# Shaping a minibinder against an SMI1/KNR4 family protein

The target is an SMI1/KNR4 family protein from Mucilaginibacter, possibly a single domain of it.

Target sequence: MENLVGLLSKYGFEPRSQPLALAILAAIPFELPEDYLFYLKNYETFEDFIVSEYVSLWTADELLETNEGFGITENLPNVFGIGGNGGGEFIGIEFLSNGTHRIILSDLVSLEEEYFIEIGKSFSDMLIRLDNGREWFE

Starting design: DEDARRLRHKYLNPFYIEERFGGGGDDNPDFDREKFRAFLEENPEVLEEYRRRFRRRFKRPFTMDEIVEFVAQYAELYRRLRRFRRRRRRRERR

A model of the two together, with the target as the first chain:
């Protein structure tokens, strides 16, 4: 299997031309998983298909505003939205009560936990699943 | 499934949706429900892909009306978010 850097390179993620401002990272009220944080600090935003699914990752300086604007912050306090799929759904990091996390997909209209689906055990695992041709809704 | 992937790449692409049916952008017209409905009627394979995804998502079949309304609601929500971001960026530059 390819490591995270290999997958990001394969799909044409662009390395950052300017460092991500520390103030942006400091404002995020979650302890971000190490792999997503690595992506966020070192790569520009991404929006394209990865094999079977459209992936739109939100830019770092808009993450908080976007979570607030879609109502994620208010309605899903243990979820941090990081992107969308171009079809009315968002990709989020769900922080679990046992101190672990997963990557979920859910809709932006209901914002209810019963509609979450797991699309990865981590940001890296999500990318591996997509690289293997897996669809969100198997 | 390769056919389904090709359909998603071309027709469920948010840039295609915005460009052709509106919504999403600052100066774009409002999302045109009737035009989108007509498109789905003319392209049953695209409609079937929407039906498949919504059925799996919500565990019941969706009618064309429900699909059109869901897509329209999302387009208008996204448009409002983009206007908010542009207003904040103008204030910050000053």
């Amino acid at each position: 299997m390819e490591n995270l850097v290999g997958l990001l390179s394969k799909y044409g993620f662009e390395p950052r031309s300017q460092p991500l401002a520390l103030a942006i990272l400091a404002a995020i009220p979650f302890e971000l998983p190490e792999d997503y944080l690595f992506y966020l600090k070192n790569y520009e935003t991404f929006e394209d298909f990865i094999v079977s699914e459209y992936v739109s990752l939100w830019t770092a300086d808009e993450l908080l505003e976007t979570n607030e604007g879609f109502g994620i912050t208010e309605n899903l306090p243990n979820v941090f939205g990081i992107g969308g799929n171009g079809g009315g759904e968002f990709i989020g990091i769900e922080f679990l009560s046992n101190g672990t996390h997963r990557i979920i997909l859910s809709d932006l209209v209901s914002l209810e936990e019963e509609y979450f689906i797991e699309i990865g055990k981590s940001f890296s695992d999500m990318l591996i699943r997509l690289d293997n041709g897996r669809e969100w809704f198997e | 499934d390769e056919d389904a992937r090709r359909l998603r790449h071309k027709y469920l692409n948010p840039f295609y949706i915005e460009e052709r049916f509106g919504g999403g952008g600052d100066d774009n017209p409002d999302f045109d429900r009737e035009k989108f409905r007509a498109f789905l009627e003319e392209n049953p394979e695209v409609l079937e892909e929407y039906r498949r995804r919504f059925r799996r998502r919500f565990k019941r079949p969706f009618t064309m009306d429900e699909i059109v309304e869901f897509v329209a609601q999302y387009a208008e929500l996204y448009r409002r978010l983009r206007r908010f971001r542009r207003r904040r960026r103008r204030r910050e530059r000053r």

The starting design is a helical minibinder of 94 residues with an arginine-rich tail, and modelling cannot place it on the target with confidence. Every structure and every effect on binding described here comes from computation, not experiment. Each round makes one change to the parent sequence, meaning the best design so far, and is judged against it.

## Binder helix 5 and the target's helical face

Problem, round 1: With L81V, in helix 5, is the binder predicted to become less sticky toward the target?

Solution: No, it is predicted to be about equally sticky. The smaller, branched Val81 rests against the target's Gly69 and Phe70. The parent sequence has no reliable placement to compare with, and Leu81 stays.

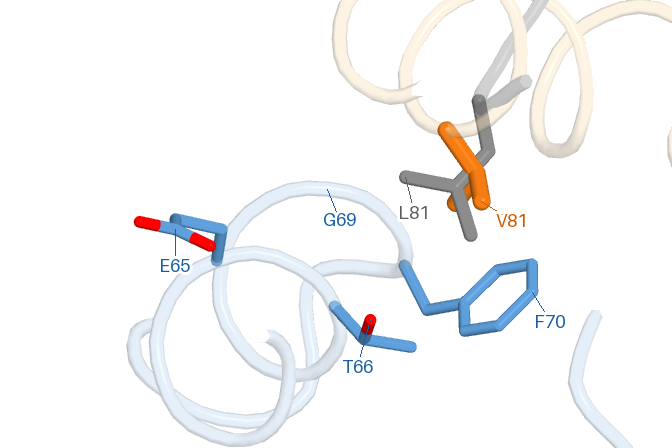
L81V beside target Glu65, Thr66, Gly69 and Phe70, with the old side chain gray, the new one orange and the target's residues blue. Here and below, any dashes link polar atoms that lie close in one sampled model; the discussion ignores those that don't recur across predictions.

Problem, round 2: What is the expected binding outcome of F84W, one helical turn further along?

Solution: Probably improved binding. The binder now has a credible placement, with Trp84 lying against the target's Glu65. Tryptophan's larger ring may cover more of the glutamate's carbon chain, though Phe84 offers no dependable contacts for comparison. The F84W variant becomes the parent sequence.

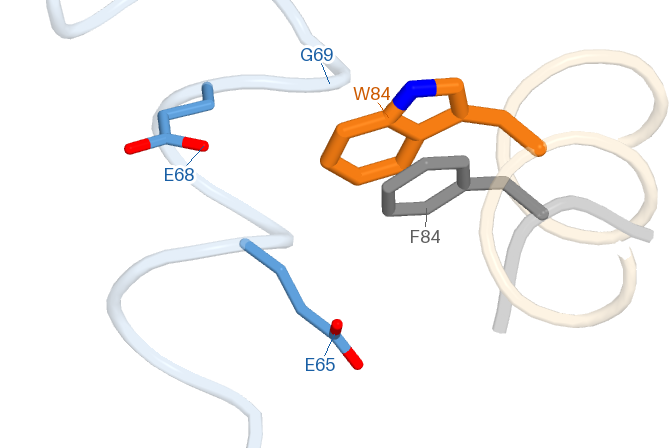
F84W near target Glu65, Glu68 and Gly69.

## Binder helices 4 and 5 across the target's surface

Problem, round 3: Is there any binding benefit from Y74H, in helix 5?

Solution: None, it is a predicted liability. Tyr74 lies against the target's loop residues Gly86, Gly88 and Leu108, whereas the His74 variant cannot be placed reliably. Glycines leave the backbone open to close packing, and the smaller, more polar histidine may suit this patch poorly.

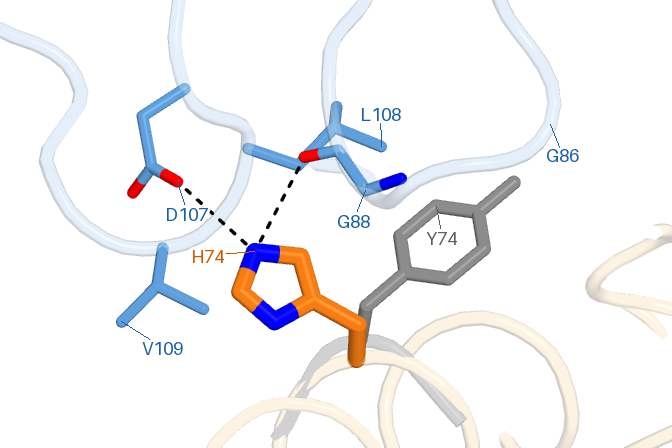
Y74H with target Gly86, Gly88, Asp107, Leu108 and Val109.

Problem, round 4: What is the net effect on binding when the parent sequence takes F58H, in helix 4?

Solution: A net loss in predicted binding. Phe58 sits against the target's Asp107 and Tyr115, and with histidine the placement becomes uncertain. A ring alone seems insufficient, perhaps because the neighbouring tyrosine favors a broad, nonpolar partner.

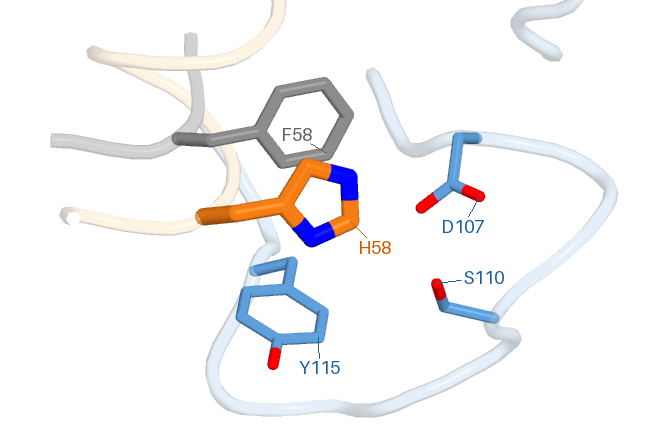
F58H beside target Asp107, Ser110 and Tyr115.

Problem, round 5: Does L77Q, in helix 5, make the modelled binder less sticky?

Solution: Yes, it is predicted to be less sticky. Leu77 nestles against the target's Phe70 and Leu108, but the Gln77 variant finds no convincing position. These two hydrophobic side chains offer glutamine's amide no hydrogen bonds, so burying it is probably costly.

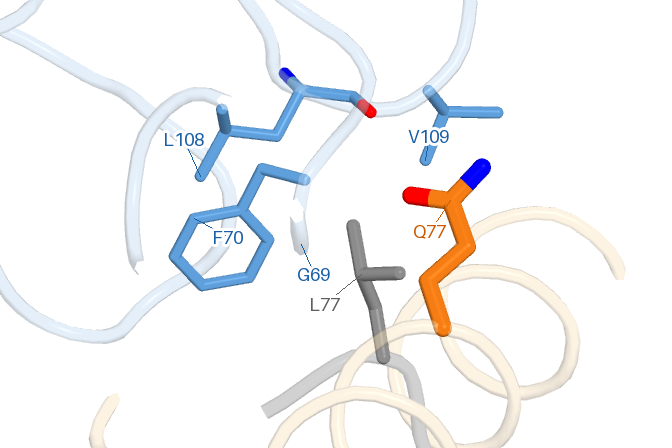
L77Q among target Gly69, Phe70, Leu108 and Val109.

Problem, round 6: What binding outcome is expected from R56W, in helix 4?

Solution: Probably diminished binding. Arg56 lies along Phe137 and Glu138 at the target's C-terminus and hydrogen-bonds to their backbone. With Trp56, confidence in the complex disappears. A rigid ring likely cannot reproduce arginine's flexible reach and multiple hydrogen-bond donors.

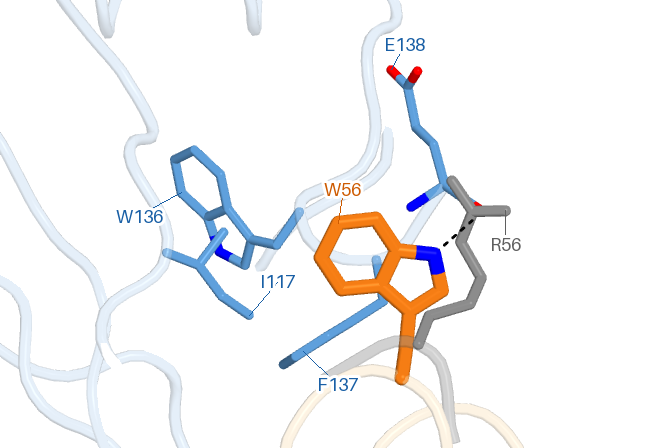
R56W near target Ile117, Trp136, Phe137 and Glu138.

Problem, round 7: Does L81P bring any binding benefit?

Solution: No, it is modelled as a liability. In this parent sequence Leu81 covers the target's Thr66, Gly69 and Phe70, while the Pro81 variant has no trustworthy placement. Proline reaches less far and lacks the backbone NH a helix needs, so it may also distort helix 5.

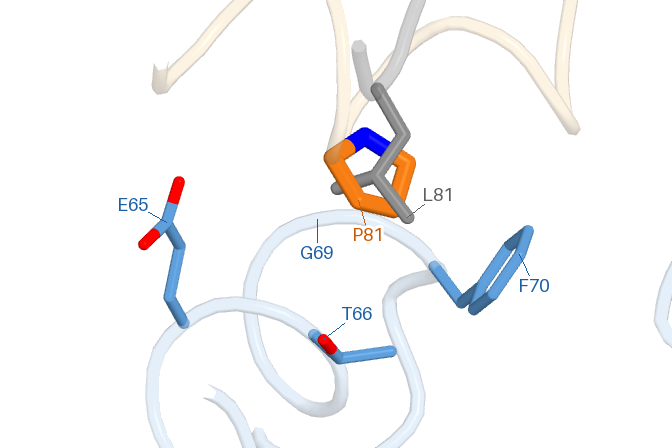
L81P facing target Glu65, Thr66, Gly69 and Phe70.

Problem, round 8: What is the net effect of L81A on binding?

Solution: A computed net loss, again without a reliable placement. Alanine favors helices, so helix disruption is unlikely to be the whole story at this position. Its methyl group is probably too small to replace leucine against the target's Thr66, Gly69 and Phe70.

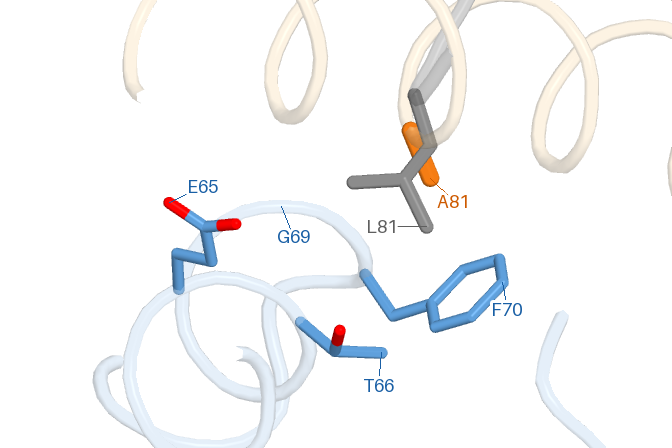
L81A facing target Glu65, Thr66, Gly69 and Phe70.

Problem, round 9: With F58E, is the binder expected to be less sticky?

Solution: Yes, less sticky in the prediction, and its position is uncertain. Glutamate removes the ring that meets the target's Tyr115 and could put a negative charge beside the target's Asp107. Together with F58H, this suggests that the site prefers a nonpolar side chain.

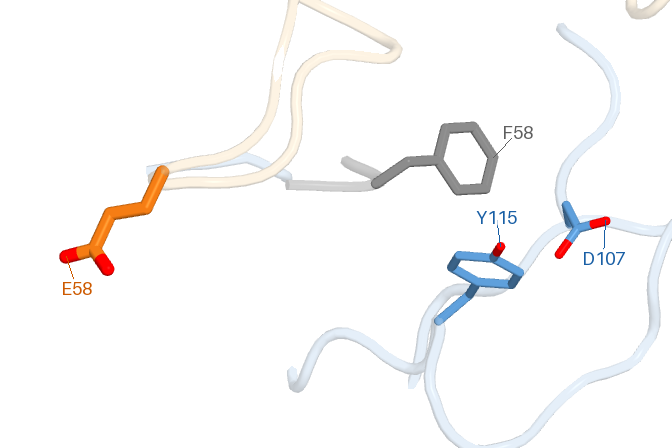
F58E laid onto the earlier design's pose, beside target Asp107 and Tyr115.

Problem, round 10: What is the expected binding outcome of Y74L?

Solution: Probably unchanged binding. Leu74 keeps tyrosine's contacts with the target's Gly88 and Leu108 but gives up Gly86, and the binder shifts. Its His9 and Leu77 gain contacts with target Tyr54 and Val109 respectively, and its Arg53 forms a salt bridge with target Glu89. Meanwhile, its Arg8 loses target Glu135, and His9 loses a hydrogen bond to the backbone of target Val51.

Since leucine is tolerated and histidine is not, nonpolar bulk may matter more here than aromaticity. Tyr74 stays.

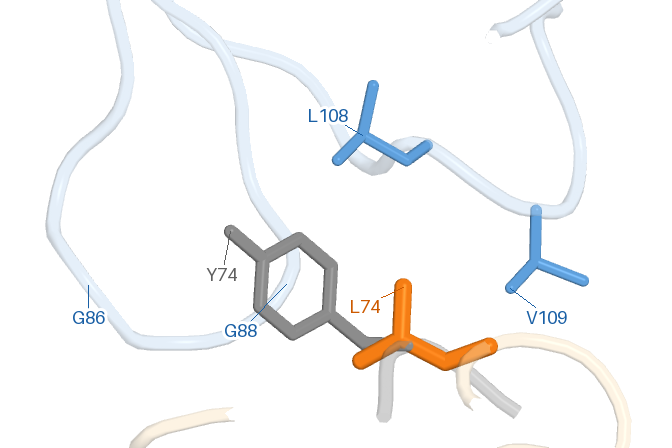
Y74L with target Gly86, Gly88, Leu108 and Val109.

Problem, round 11: Is any binding benefit gained from R88Y, in helix 5?

Solution: None, the prediction makes it a liability. Arg88 forms a salt bridge with the target's Glu65, and the Tyr88 variant cannot be positioned with confidence. Neutral tyrosine cannot supply the positive charge that this acidic stretch appears to favor.

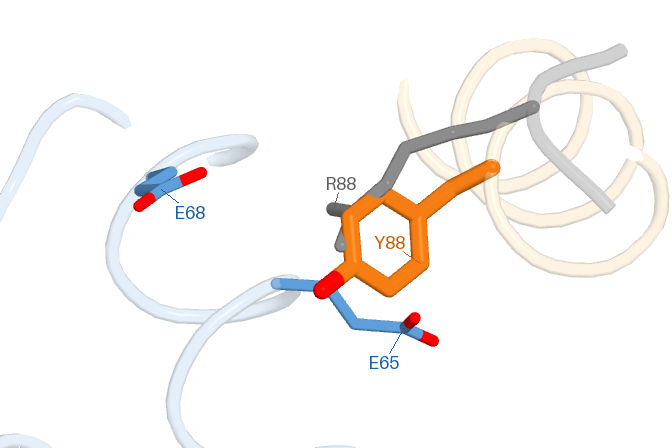
R88Y near target Glu65 and Glu68.

## Binder helix 2 and the target's glycine loop

Problem, round 12: What is the net effect on binding of P14M, in helix 2?

Solution: A large net gain in predicted binding. Pro14 touches the target's Tyr54 and Gly86. Met14 instead lies against target Gly87 and makes a backbone-to-backbone hydrogen bond with Gly86. Replacing proline frees a backbone NH and relaxes the local geometry, which may allow this closer fit.

The binder also shifts. Its Arg5 meets target Phe49, its Asn13 meets target Gly86, and its Arg53 forms a salt bridge with target Glu89. As in round 10, Arg8 parts from target Glu135 and His9 loses its bond to target Val51. The benefit may therefore reflect the whole rearrangement. P14M joins F84W in the parent sequence.

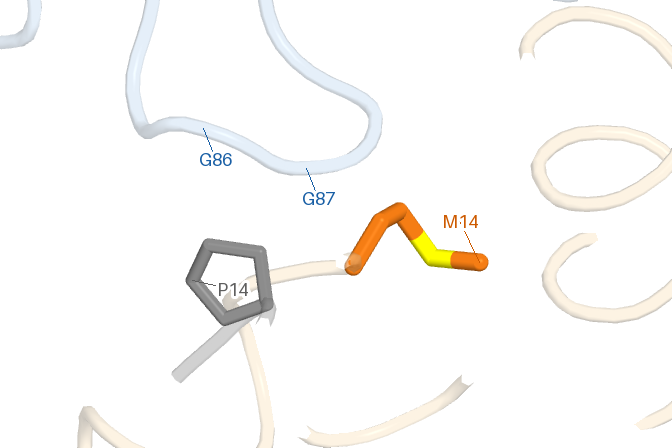
P14M beside target Gly86 and Gly87, with the old binder laid onto the new pose.

## Binder helix 5 over hydrophobic and acidic patches

Problem, round 13: Does L77I make the binder less sticky in the model?

Solution: Yes, it is predicted to be far less sticky. Leucine and isoleucine both touch the target's Phe70, Leu108 and Val109, so those contacts do not explain the drop. Binder Arg56, Arg57 and Tyr78 gain packing, but Tyr78 loses its hydrogen bond to the backbone of target Gly86. Isoleucine branches closer to the backbone and may disturb the fit. Read alongside L77Q, this suggests that both shape and hydrophobicity matter.

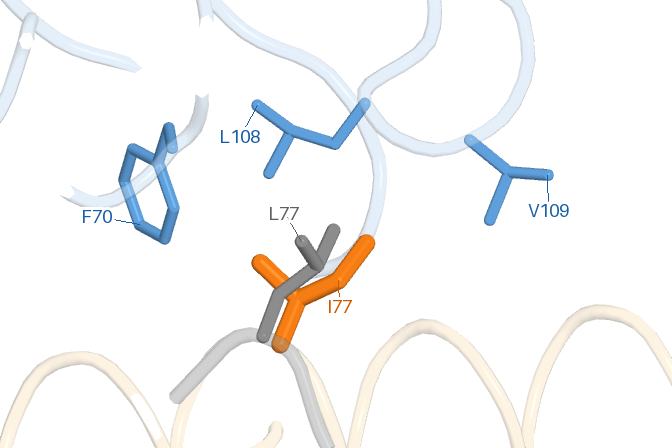
L77I against target Phe70, Leu108 and Val109.

Problem, round 14: What binding outcome is expected from R85K?

Solution: Probably unchanged binding. Arg85 forms salt bridges with the target's Glu62 and Glu65 and a hydrogen bond with Thr66. Lys85 loses the bridge to Glu65 but still lies against it and keeps the other two links. A long, positive side chain appears sufficient, and the parent sequence retains Arg85.

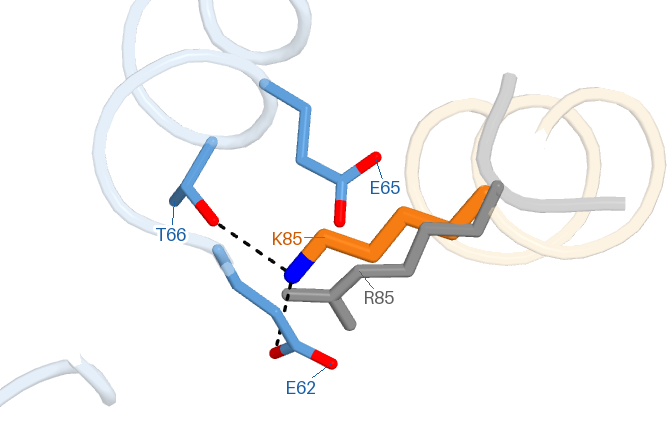
R85K with target Glu62, Glu65 and Thr66.

Problem, round 15: Is there any binding benefit from R85I?

Solution: None, it is a computed liability. Short, uncharged Ile85 only grazes the target's Glu62 and Glu65, giving up both salt bridges and the hydrogen bond to Thr66. Binder Arg57 and Tyr78 gain contacts, while binder Asn13 and Phe70 lose theirs with target Gly86 and Asp107 respectively. The contrast with lysine points to charge and reach as the useful properties.

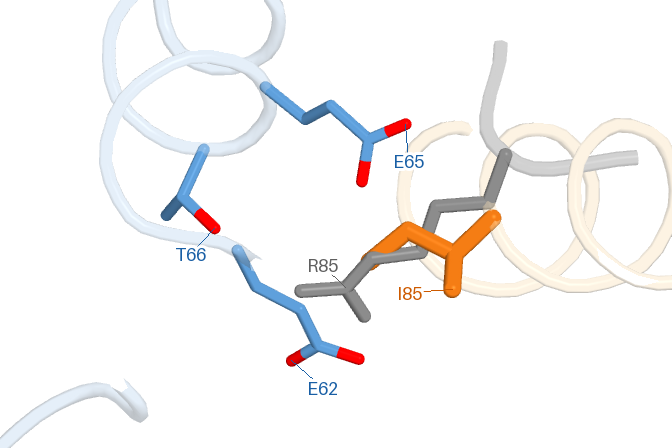
R85I with target Glu62, Glu65 and Thr66.

Problem, round 16: What is the net effect on binding when the parent sequence takes L81K?

Solution: A predicted net loss. Lys81 keeps leucine's contacts with the target's Thr66 and Phe70 and adds Gly69, but forms no salt bridge. Binder Arg57 gains contact with target Asp107, while binder Arg85 loses its hydrogen bond to target Thr66. An unpaired charge probably suits this largely nonpolar spot poorly.

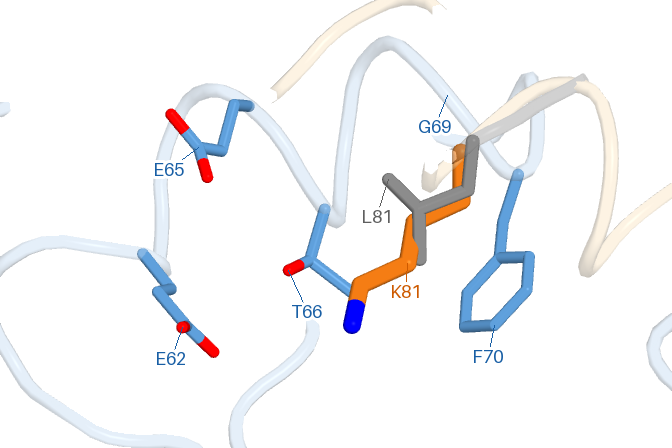
L81K near target Glu62, Glu65, Thr66, Gly69 and Phe70.

## The whole interface

The best design overall is P14M/F84W, with a confidently modelled interface and far better predicted binding than the start.

Final design: DEDARRLRHKYLNMFYIEERFGGGGDDNPDFDREKFRAFLEENPEVLEEYRRRFRRRFKRPFTMDEIVEFVAQYAELYRRLRRWRRRRRRRERR

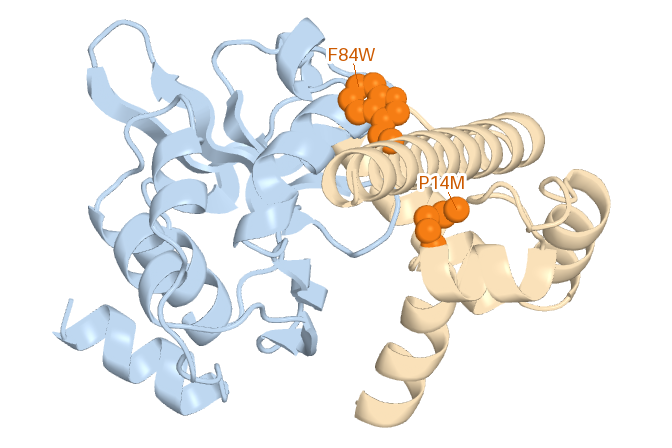
The whole final complex, with the target pale blue, the binder pale orange and the side chains that differ from the start as orange spheres.

The predictions favor a hydrophobic centre. Binder Leu77 and Leu81 cover target Phe70, with Leu77 also reaching Leu108 and Val109. Position 77 is particular about leucine's shape, while position 81 seems to need moderate nonpolar bulk, with valine neutral only in the uncertain starting design. Position 74 accepts tyrosine or leucine, and position 58 prefers phenylalanine beside target Tyr115. Tryptophan is favored over phenylalanine at position 84, where it ends up against target Glu68.

Around this centre, the models favor long, positive side chains. Arginine or lysine at binder position 85 meets target Glu62, and Arg88 pairs with target Glu65 and Glu68. Binder Arg56 holds the backbone of target Phe137, while Arg52, Arg53 and Arg57, all untested, form further salt bridges. The target's glycine loop offers backbone hydrogen bonds, taken up by the binder's Met14 backbone and Tyr78.

The predictions argue against proline at binder positions 14 and 81, alanine at 81, isoleucine at 77, polar or charged replacements in the hydrophobic centre, and trading the arginines at 56, 85 and 88 for uncharged bulk.